# Changes to a minibinder against an S4 domain protein

The target was an RNA-binding S4 domain-containing protein from Chromatiales.

Target sequence: MKKRPEKSPSQATSPQPDSQRLDTWLWAARFFKTRQLASAAIDGGKIELNGQTVGKRGKAIRPGDRLTIGKAGMRFVVDVEGLNPKRGPASEAQALYRETPESIEQRRLVAEQRRAERELNPHHKPAKQARALLRALRGKSF

Starting binder: SSEEKEEMLELFEKYIKLMEYMEKNGESEEDLDEFMKYYKILKEMFKELGVSEEDIKAFEDIFEEFMFQ

Computed backbone of the complex, before any changes:
């Protein structure tokens, strides 16, 4: 059918204005597997918005904001480039932000260290680590 | 409390089996929701049973590693 060519000025989606809840965005951008995890990260002080720690799950964010996202002992520093109330495929999620070069490099160094530690540790998978912990707890008094 | 410890260990076994299932077969939203329910219950049981802070942190770190890989 015919296409509306000049819609480009601003509105990517009609019902979404220029902001979105931080917890939904973090989930949509695939930084957290569930909205509950995203909310927990905010409540735990793991997220900074424009240099300030965010404690409110429903904090509004906009394109142009900078987020520092702490998860699994890693930090992601990203610039928000788009909004999406839904969690789409990885390509759509990647379009929502741009990670800074410094952030990418720091994560690469941390990931290399963690991989080396896992290769030295026979319980490298999370479930194997959990079984080792279960066995340890079975032998303890509490 | 010996009975409470055994209840915790049984739930922990179910939690690990669900994690193993998801590691092998992929994750669904329903499975992740159930997994997080077990996690919350187990965390409270650990605290009530007096599990050490070191072991609680290990449990939390394993959860984070699984959820964010």
């Amino acid at each position: 059918m015919k296409k509306r060519p000049e819609k480009s000025p601003s509105q990517a989606t009609s019902p979404q204005p220029d902001s979105q809840r931080l917890d939904t965005w973090l989930w949509a951008a695939r930084f957290f597997k569930t909205r509950q995890l995203a909310s927990a990260a905010i409540d735990g002080g793991k997220i900074e918005l424009n240099g300030q720690t965010v404690g409110k799950r429903g904090k509004a964010i906009r394109p142009g904001d900078r987020l520092t996202i702490g998860k699994a002992g890693m930090r992601f520093v990203v610039d928000v480039e788009g909004l999406n109330p839904k969690r789409g495929p990885a390509s759509e999620a990647q379009a929502l932000y741009r990670e800074t070069p410094e952030s990418i490099e720091q994560r690469r160094l941390v990931a290399e260290q963690r991989r080396a530690e896992r290769e030295l540790n026979p319980h490298h998978k999370p479930a194997k680590q959990a079984r080792a912990l279960l066995r340890a707890l079975r032998g303890k008094s509490f | 409390s010996s009975e409470e410890k055994e209840e915790m260990l049984e739930l922990f076994e179910k939690y690990i089996k669900l994690m193993e299932y998801m590691e092998k077969n992929g994750e669904s939203e329903e499975d992740l929701d159930e997994f997080m329910k077990y996690y919350k219950i187990l965390k409270e049981m650990f605290k009530e049973l007096g599990v050490s802070e070191e072991d609680i942190k290990a449990f939390e770190d394993i959860f984070e590693e699984f959820m964010f890989q």

Every structure and binding outcome here was computed rather than measured.

## p.Glu6Gln, p.Glu20Asp, p.Asp55Lys and p.Ile62Val

In the starting binder, Glu20 and Asp55 formed salt bridges with target Arg131 and Lys140. Glu6 grazed target Arg138, and Ile62 lay against target Pro126, Gln129 and Ala130. This mutant was predicted to bind more weakly than the start. Val62 kept its predecessor's partners, but both bridges disappeared, probably because Asp20 was too short and Lys55 carried the opposite charge.

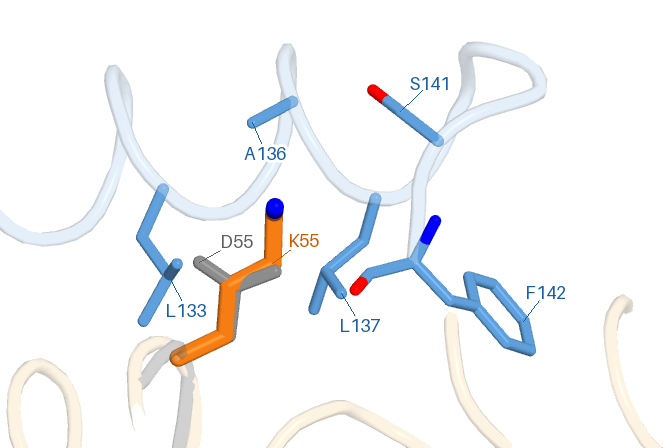
p.Asp55Lys near target Leu133, Leu137 and Phe142, with the old side chain gray, the new one orange and target residues blue. In every panel, a dashed line is a polar contact in that particular model; only those that persist from model to model count as bonds in the text.

## p.Lys5Arg, p.Leu49Lys, p.Phe59Leu and p.Phe68Asp

Binder Lys5 hydrogen-bonded to the target backbone at Leu137, Arg138 and Lys140. Leu49 touched target Phe142, Phe59 touched target Leu133, and Phe68 met target Phe32, Lys71 and Ala72. After these changes, the target was expected to be bound about as well as before. Arg5 preserved the hydrogen bonds and Lys49 still reached Phe142, which may have mattered more than the reduced packing of Leu59 and Asp68.

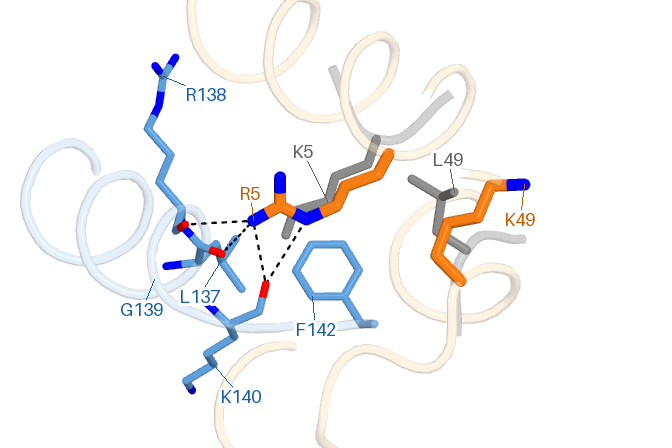
p.Lys5Arg and p.Leu49Lys beside target Leu137, Arg138, Lys140 and Phe142.

## p.Ile16Val and p.Met19Val

On the binder's first helix, Ile16 contacted target Ala130, Arg131 and Leu134, while Met19 covered target Pro126 and Ala127. Shortening both made no real difference to predicted binding. Val19 lost Pro126, but the valines kept the other partners, apparently supplying enough hydrophobic surface.

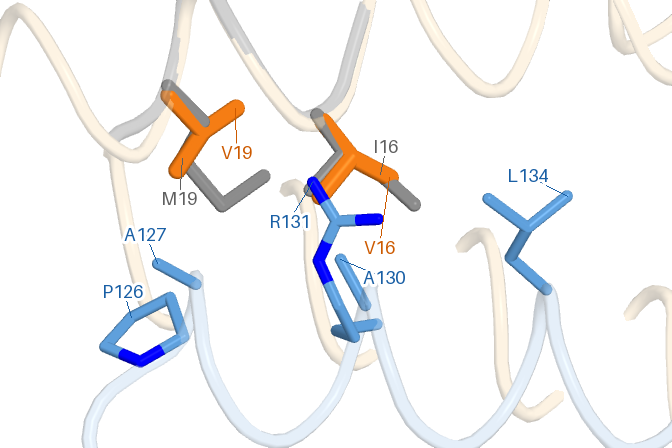
p.Ile16Val and p.Met19Val with target Pro126, Ala127, Ala130, Arg131 and Leu134.

## p.Lys17Arg, p.Glu23Asn, p.Phe59Met and p.Phe68Ser

Binder Lys17 skimmed target Arg131, and Glu23 hydrogen-bonded to the backbone of target Ala127. With these replaced alongside Phe59 and Phe68, modelled binding held steady. Arg17 brought a like charge near Arg131, Asn23 met target His124, and Met59 and Ser68 made only glancing contact. The contacts did not explain why this cost so little.

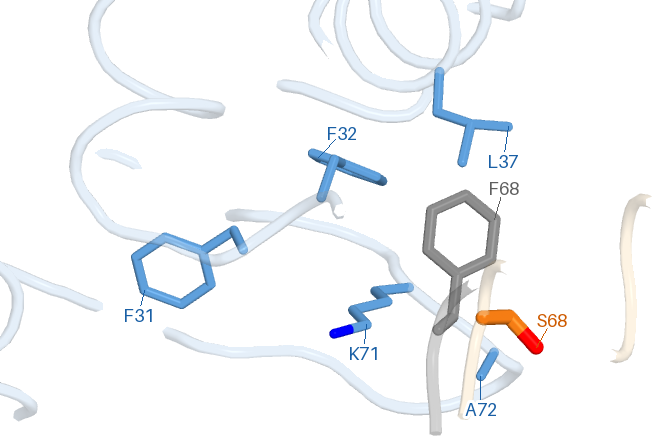
p.Phe68Ser near target Phe32, Lys71 and Ala72.

## p.Ile16Val and p.Phe68Tyr

This mutant shortened binder Ile16, beside target Leu134, and added a hydroxyl to Phe68, beside target Phe32. It was predicted to bind about as tightly as the best design so far. Val16 lost Leu134 and Tyr68 retained only Phe32, suggesting some latitude at both positions.

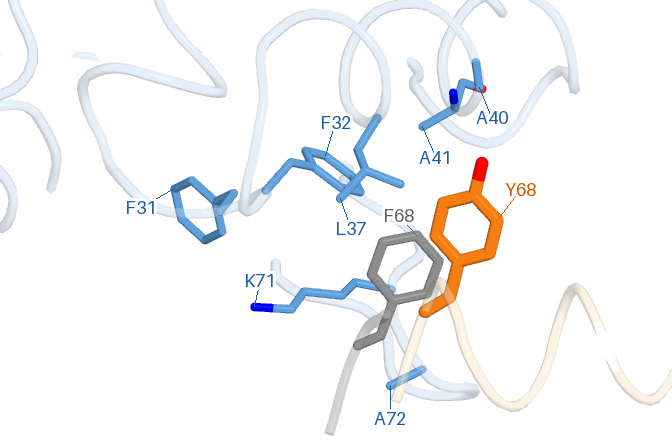
p.Phe68Tyr among target Phe32, Leu37, Lys71 and Ala72.

## p.Phe12Leu, p.Phe59Leu, p.Phe68Glu and p.Gln69Arg

Binder Phe12 spanned target Leu133, Leu134 and Leu137, with Phe59 sharing Leu133. Phe68 met target Lys71, and Gln69 brushed target Lys33. Following the changes, expected affinity was about the same. Leu12 reached only Leu134, Glu68 hardly engaged, and Arg69 made a backbone hydrogen bond to Lys33 despite their like charges. Binder Phe46 and Ala58 joined Leu59 against Leu133, perhaps compensating.

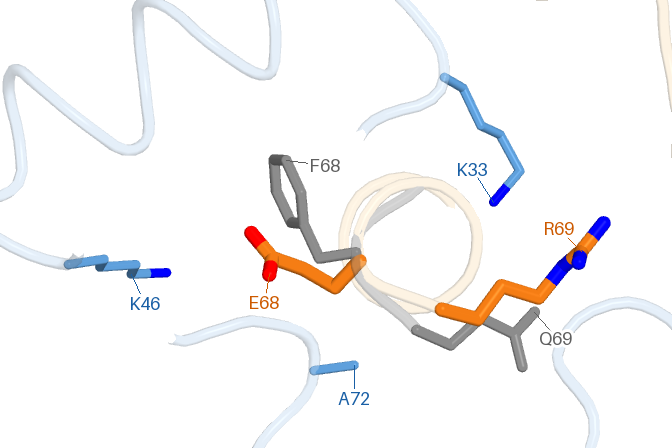
p.Phe68Glu and p.Gln69Arg near target Lys33, Lys46 and Ala72.

## p.Phe12Trp and p.Lys17Met

Here binder Phe12, on the target's leucine patch, was enlarged, and Lys17, at the edge of target Arg131, lost its charge. The predicted consequence was a loss of binding. Trp12 touched the same leucines, but binder Lys5 and Met8 lost their hold on target Leu137. The larger ring may have fitted awkwardly, although similar losses had been tolerated earlier and Met17 could have contributed.

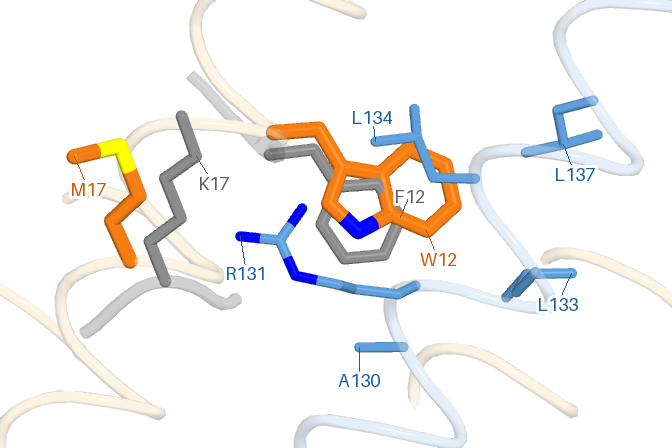
p.Phe12Trp and p.Lys17Met with target Arg131, Leu133, Leu134 and Leu137.

## p.Met8Phe, p.Phe12Val, p.Glu20Thr and p.Asp55Met

Binder Met8 rested on target Leu137 and Phe142, Phe12 covered the leucine patch, and Glu20 and Asp55 supplied salt bridges. When all were changed, modelled binding dropped. Phe8 kept its partners and Met55 packed broadly, but Val12 reached only target Leu134 and both bridges were gone. Added hydrophobic bulk apparently could not replace them.

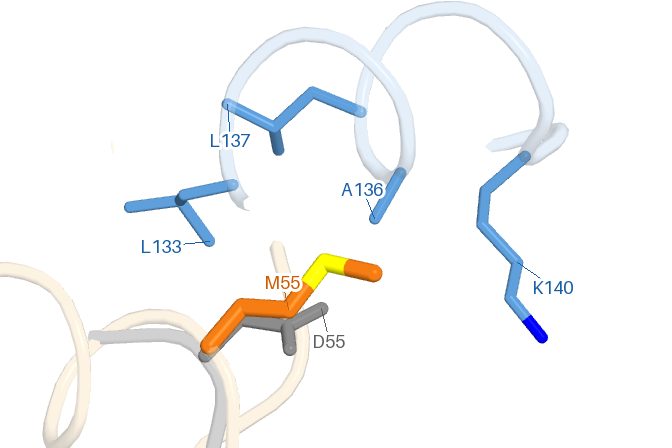
p.Asp55Met beside target Leu133, Ala136, Leu137 and Lys140.

## p.Phe59Glu and p.Phe63Ile

On the binder's third helix, Phe59 touched target Leu133 and Phe63 touched target Leu37. The mutant was predicted to bind far more weakly than the best design so far. It could not be placed reliably on the target. Since leucine and methionine had been tolerated at 59, a charge in hydrophobic surroundings was a plausible cause, though Ile63 was not tested separately.

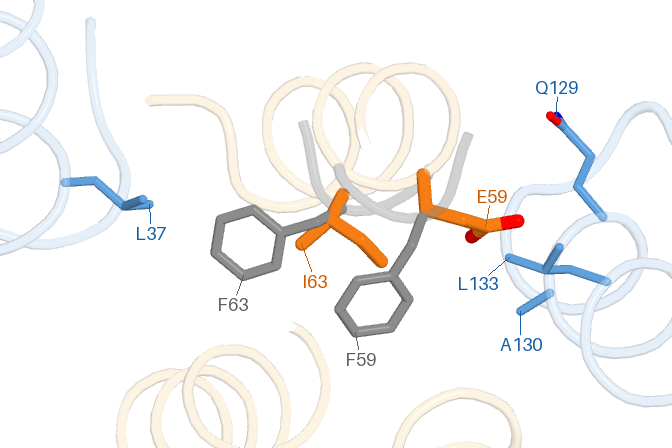
p.Phe59Glu and p.Phe63Ile overlaid on the earlier pose, near target Leu37 and Leu133.

## p.Ser1Phe and p.Glu27Pro

Binder Ser1 had no lasting target contact, whereas Glu27, in a loop, formed a salt bridge with target Lys33. After both changes, the target was expected to be held about equally well. Neither new residue engaged it steadily, so that bridge seemed dispensable.

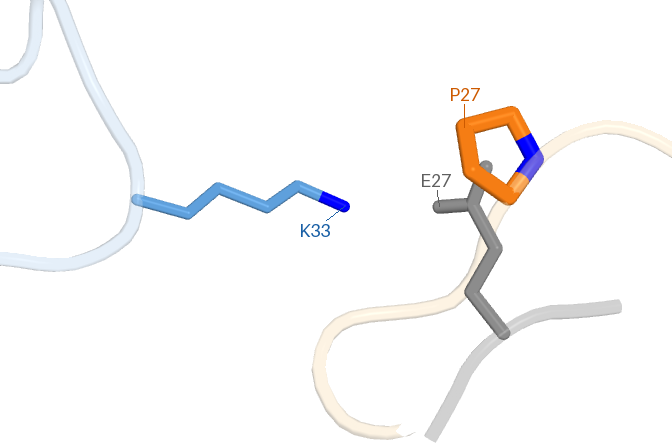
p.Glu27Pro beside target Lys33.

## p.Lys5Gln, p.Glu27Tyr, p.Asp55Gln and p.Phe63Tyr

Binder Lys5 and Asp55 both engaged target Lys140, while Glu27 and Phe63 met target Lys33 and Leu37. Replacing them had little effect on predicted binding. Tyr27 made only slight contact and Tyr63 nothing steady. However, Gln5 hydrogen-bonded to the target backbone at Lys140 and Phe142, and Gln55 to Lys140, suggesting that neutral polar groups could serve here.

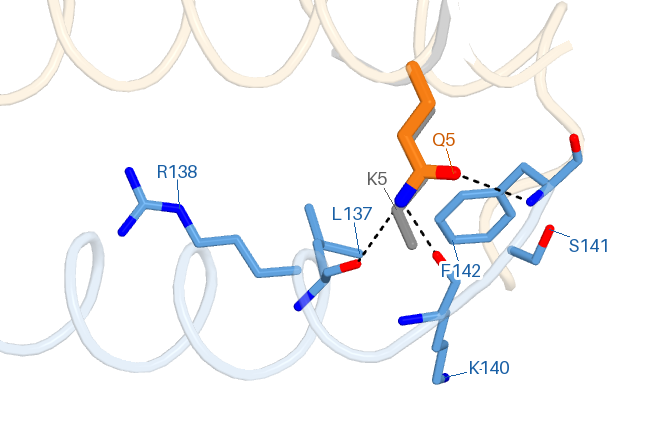
p.Lys5Gln near target Arg138, Lys140 and Phe142.

## p.Asp55Gln and p.Glu65Ser

Binder Asp55 paired with target Lys140, and Glu65 lay on target Pro126 while hydrogen-bonding to target Gln129. With both acids removed, computed binding stayed about level. Gln55 touched only target Leu133 and Ser65 grazed Pro126, so neither polar interaction appeared essential. The starting binder remained the best design so far.

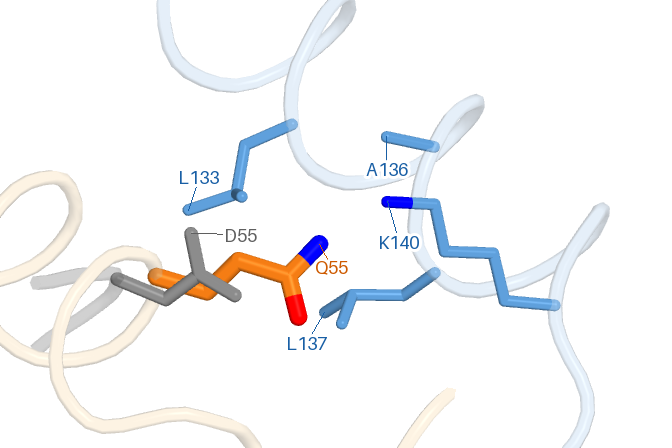
p.Asp55Gln with target Leu133, Leu137 and Lys140.

## p.Leu32Met and p.Glu65Ser

Leu32, on the binder's second helix, sat against target Lys33 and Thr34, and Glu65 against target Pro126 and Gln129. This mutant was predicted to bind more tightly, and both changes were carried forward. Met32 touched only Thr34 and Ser65 scarcely reached Pro126, so the contacts offered no explanation. The preceding mutant hinted that Met32 mattered, but did not isolate it.

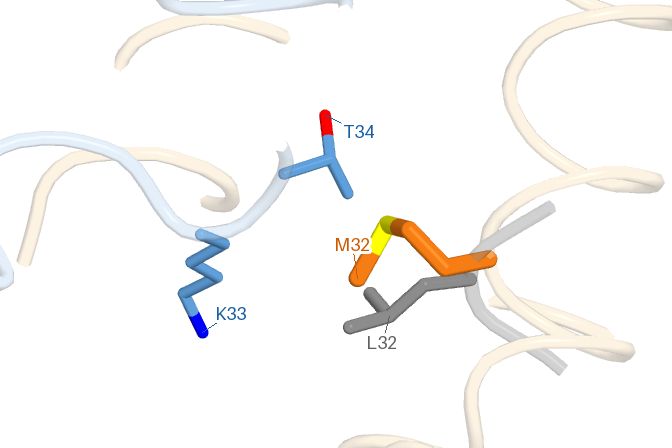
p.Leu32Met beside target Lys33 and Thr34.

## p.Glu27Arg, p.Phe59Trp, p.Ile62Trp and p.Phe63Trp

In the updated binder, Glu27 paired with target Lys33, Phe59 and Ile62 shared target Leu133, and Phe63 had no persistent target contact. Following these changes, the target was expected to be bound far less well than by the best design so far. No dependable pose emerged. Clustered tryptophans may have overcrowded the third helix, and Arg27 may have repelled Lys33.

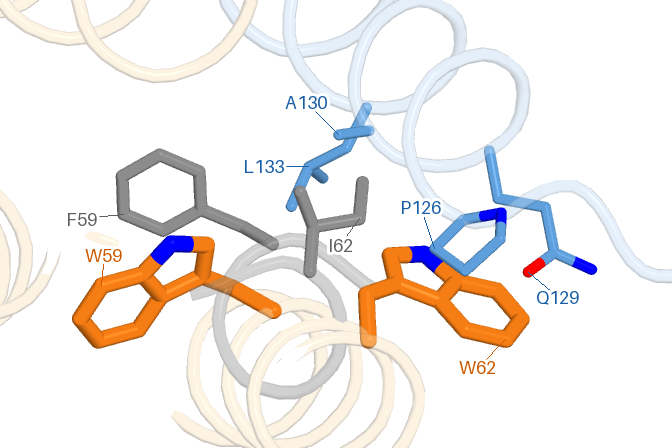
p.Ile62Trp and p.Phe59Trp with target Pro126, Gln129, Ala130 and Leu133.

## p.Lys5Leu, p.Glu6Pro, p.Glu23Met and p.Phe46Ile

Binder Lys5 and Glu23 hydrogen-bonded to the target backbone, Phe46 touched target Leu137, and Glu6 had no steady partner. The result was a loss in predicted affinity. The pose shifted, Leu5 and Met23 offered only packing, and Ile46 lost contact. Binder Met8 and Leu49 also left target Phe142. Missing hydrogen bonds and a proline within the first helix were both plausible causes.

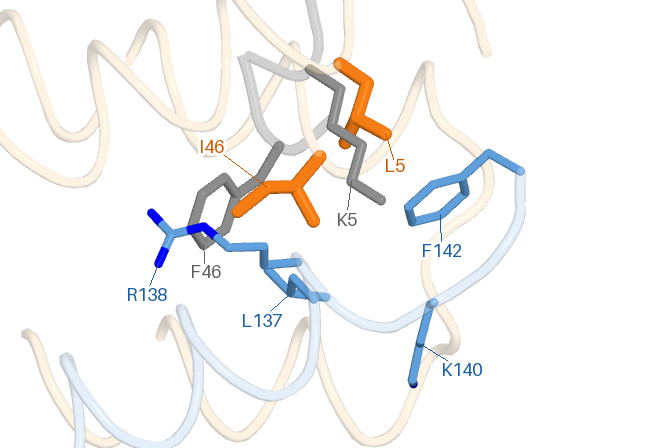
p.Lys5Leu and p.Phe46Ile near target Leu137, Arg138, Lys140 and Phe142.

## p.Phe12Leu and p.Met19Ala

Binder Phe12 covered the target's leucine patch, and Met19 covered target Pro126 and Ala127. With both trimmed, modelled binding fell. Leu12 retained only target Leu134, and Ala19 hardly reached Ala127. Leu12 had been tolerated in other company, so the cause was probably Ala19 or the thinning of both patches together.

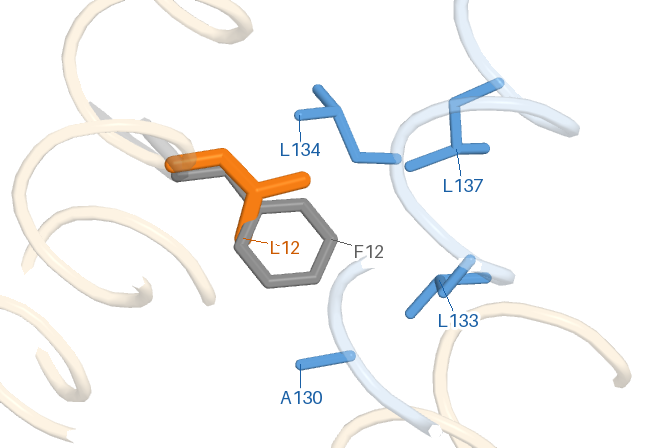
p.Phe12Leu against target Leu133, Leu134 and Leu137.

## p.Glu23Asp, p.Glu27Tyr, p.Ala58Tyr and p.Phe68Leu

Binder Glu23 and Glu27 engaged target Ala127 and Lys33, Ala58 brushed target Leu133, and Phe68 now rested on target Leu37. The mutant was predicted to bind more tightly than the best design so far, and all its changes were kept.

Tyr27 lay against target Arg87 and hydrogen-bonded both to it and to the Lys33 backbone. Binder Asp23 and Asn25 made backbone hydrogen bonds to target Arg30, Tyr58 packed against Leu133, and Leu68 made little contact. The broader polar network and added packing probably helped, but no single change could be credited, and Tyr27 had appeared earlier without a gain.

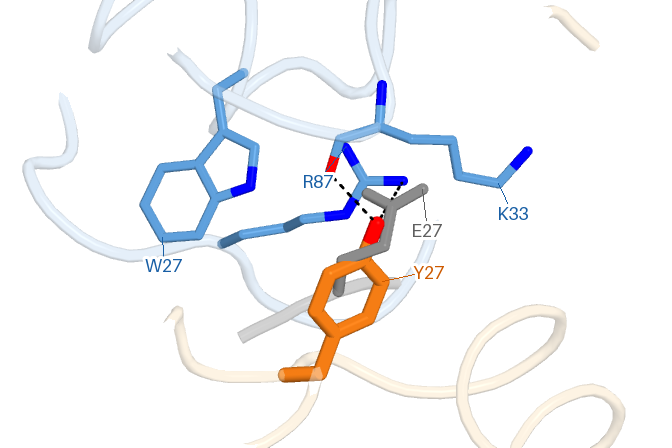
p.Glu27Tyr among target Trp27, Lys33 and Arg87.

## The final design and what the target wants

The best design overall carried p.Glu23Asp, p.Glu27Tyr, p.Leu32Met, p.Ala58Tyr, p.Glu65Ser and p.Phe68Leu. It was predicted to bind far better than the start, with a confidently modelled interface.

Final binder: SSEEKEEMLELFEKYIKLMEYMDKNGYSEEDMDEFMKYYKILKEMFKELGVSEEDIKYFEDIFESFMLQ

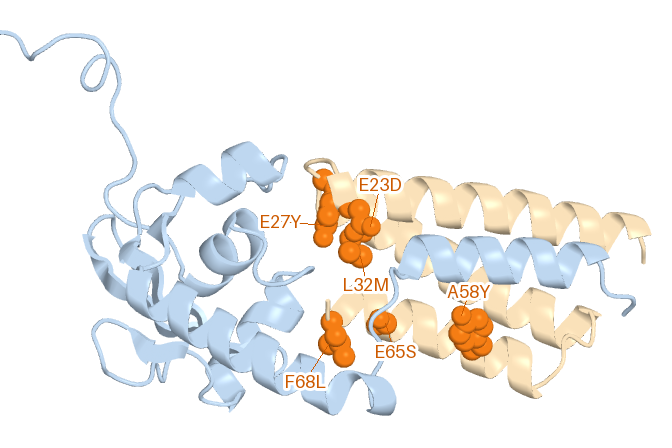
The final complex, with the target pale blue, the binder pale orange and side chains that differ from the start as orange spheres.

The predictions favored hydrophobic cover along the target from Pro126 to Phe142, supplied by binder Met8, Leu9, Phe12, Ile16, Met19, Phe46, Leu49, Val51, Tyr58, Phe59 and Ile62. Around it, they favored a hydrogen-bond donor at binder position 5, glutamates at 13 and 20 facing target Arg131, and aspartate or glutamine at 55. A second patch set binder Asp23, Asn25, Tyr27 and Met32 against target Arg30, Lys33, Thr34 and Arg87, with binder Glu29 bridging to target Arg35. Binder position 68 accepted varied side chains.

Because changes came in groups, the warnings apply to combinations. The predictions disfavored those that removed the salt bridges at binder positions 20 and 55 together, put tryptophan or valine at 12, paired Leu12 with Ala19, or brought Leu5 and Pro6 into the first helix. Least favored were those that put a charge at 59 or crowded the third helix with tryptophans.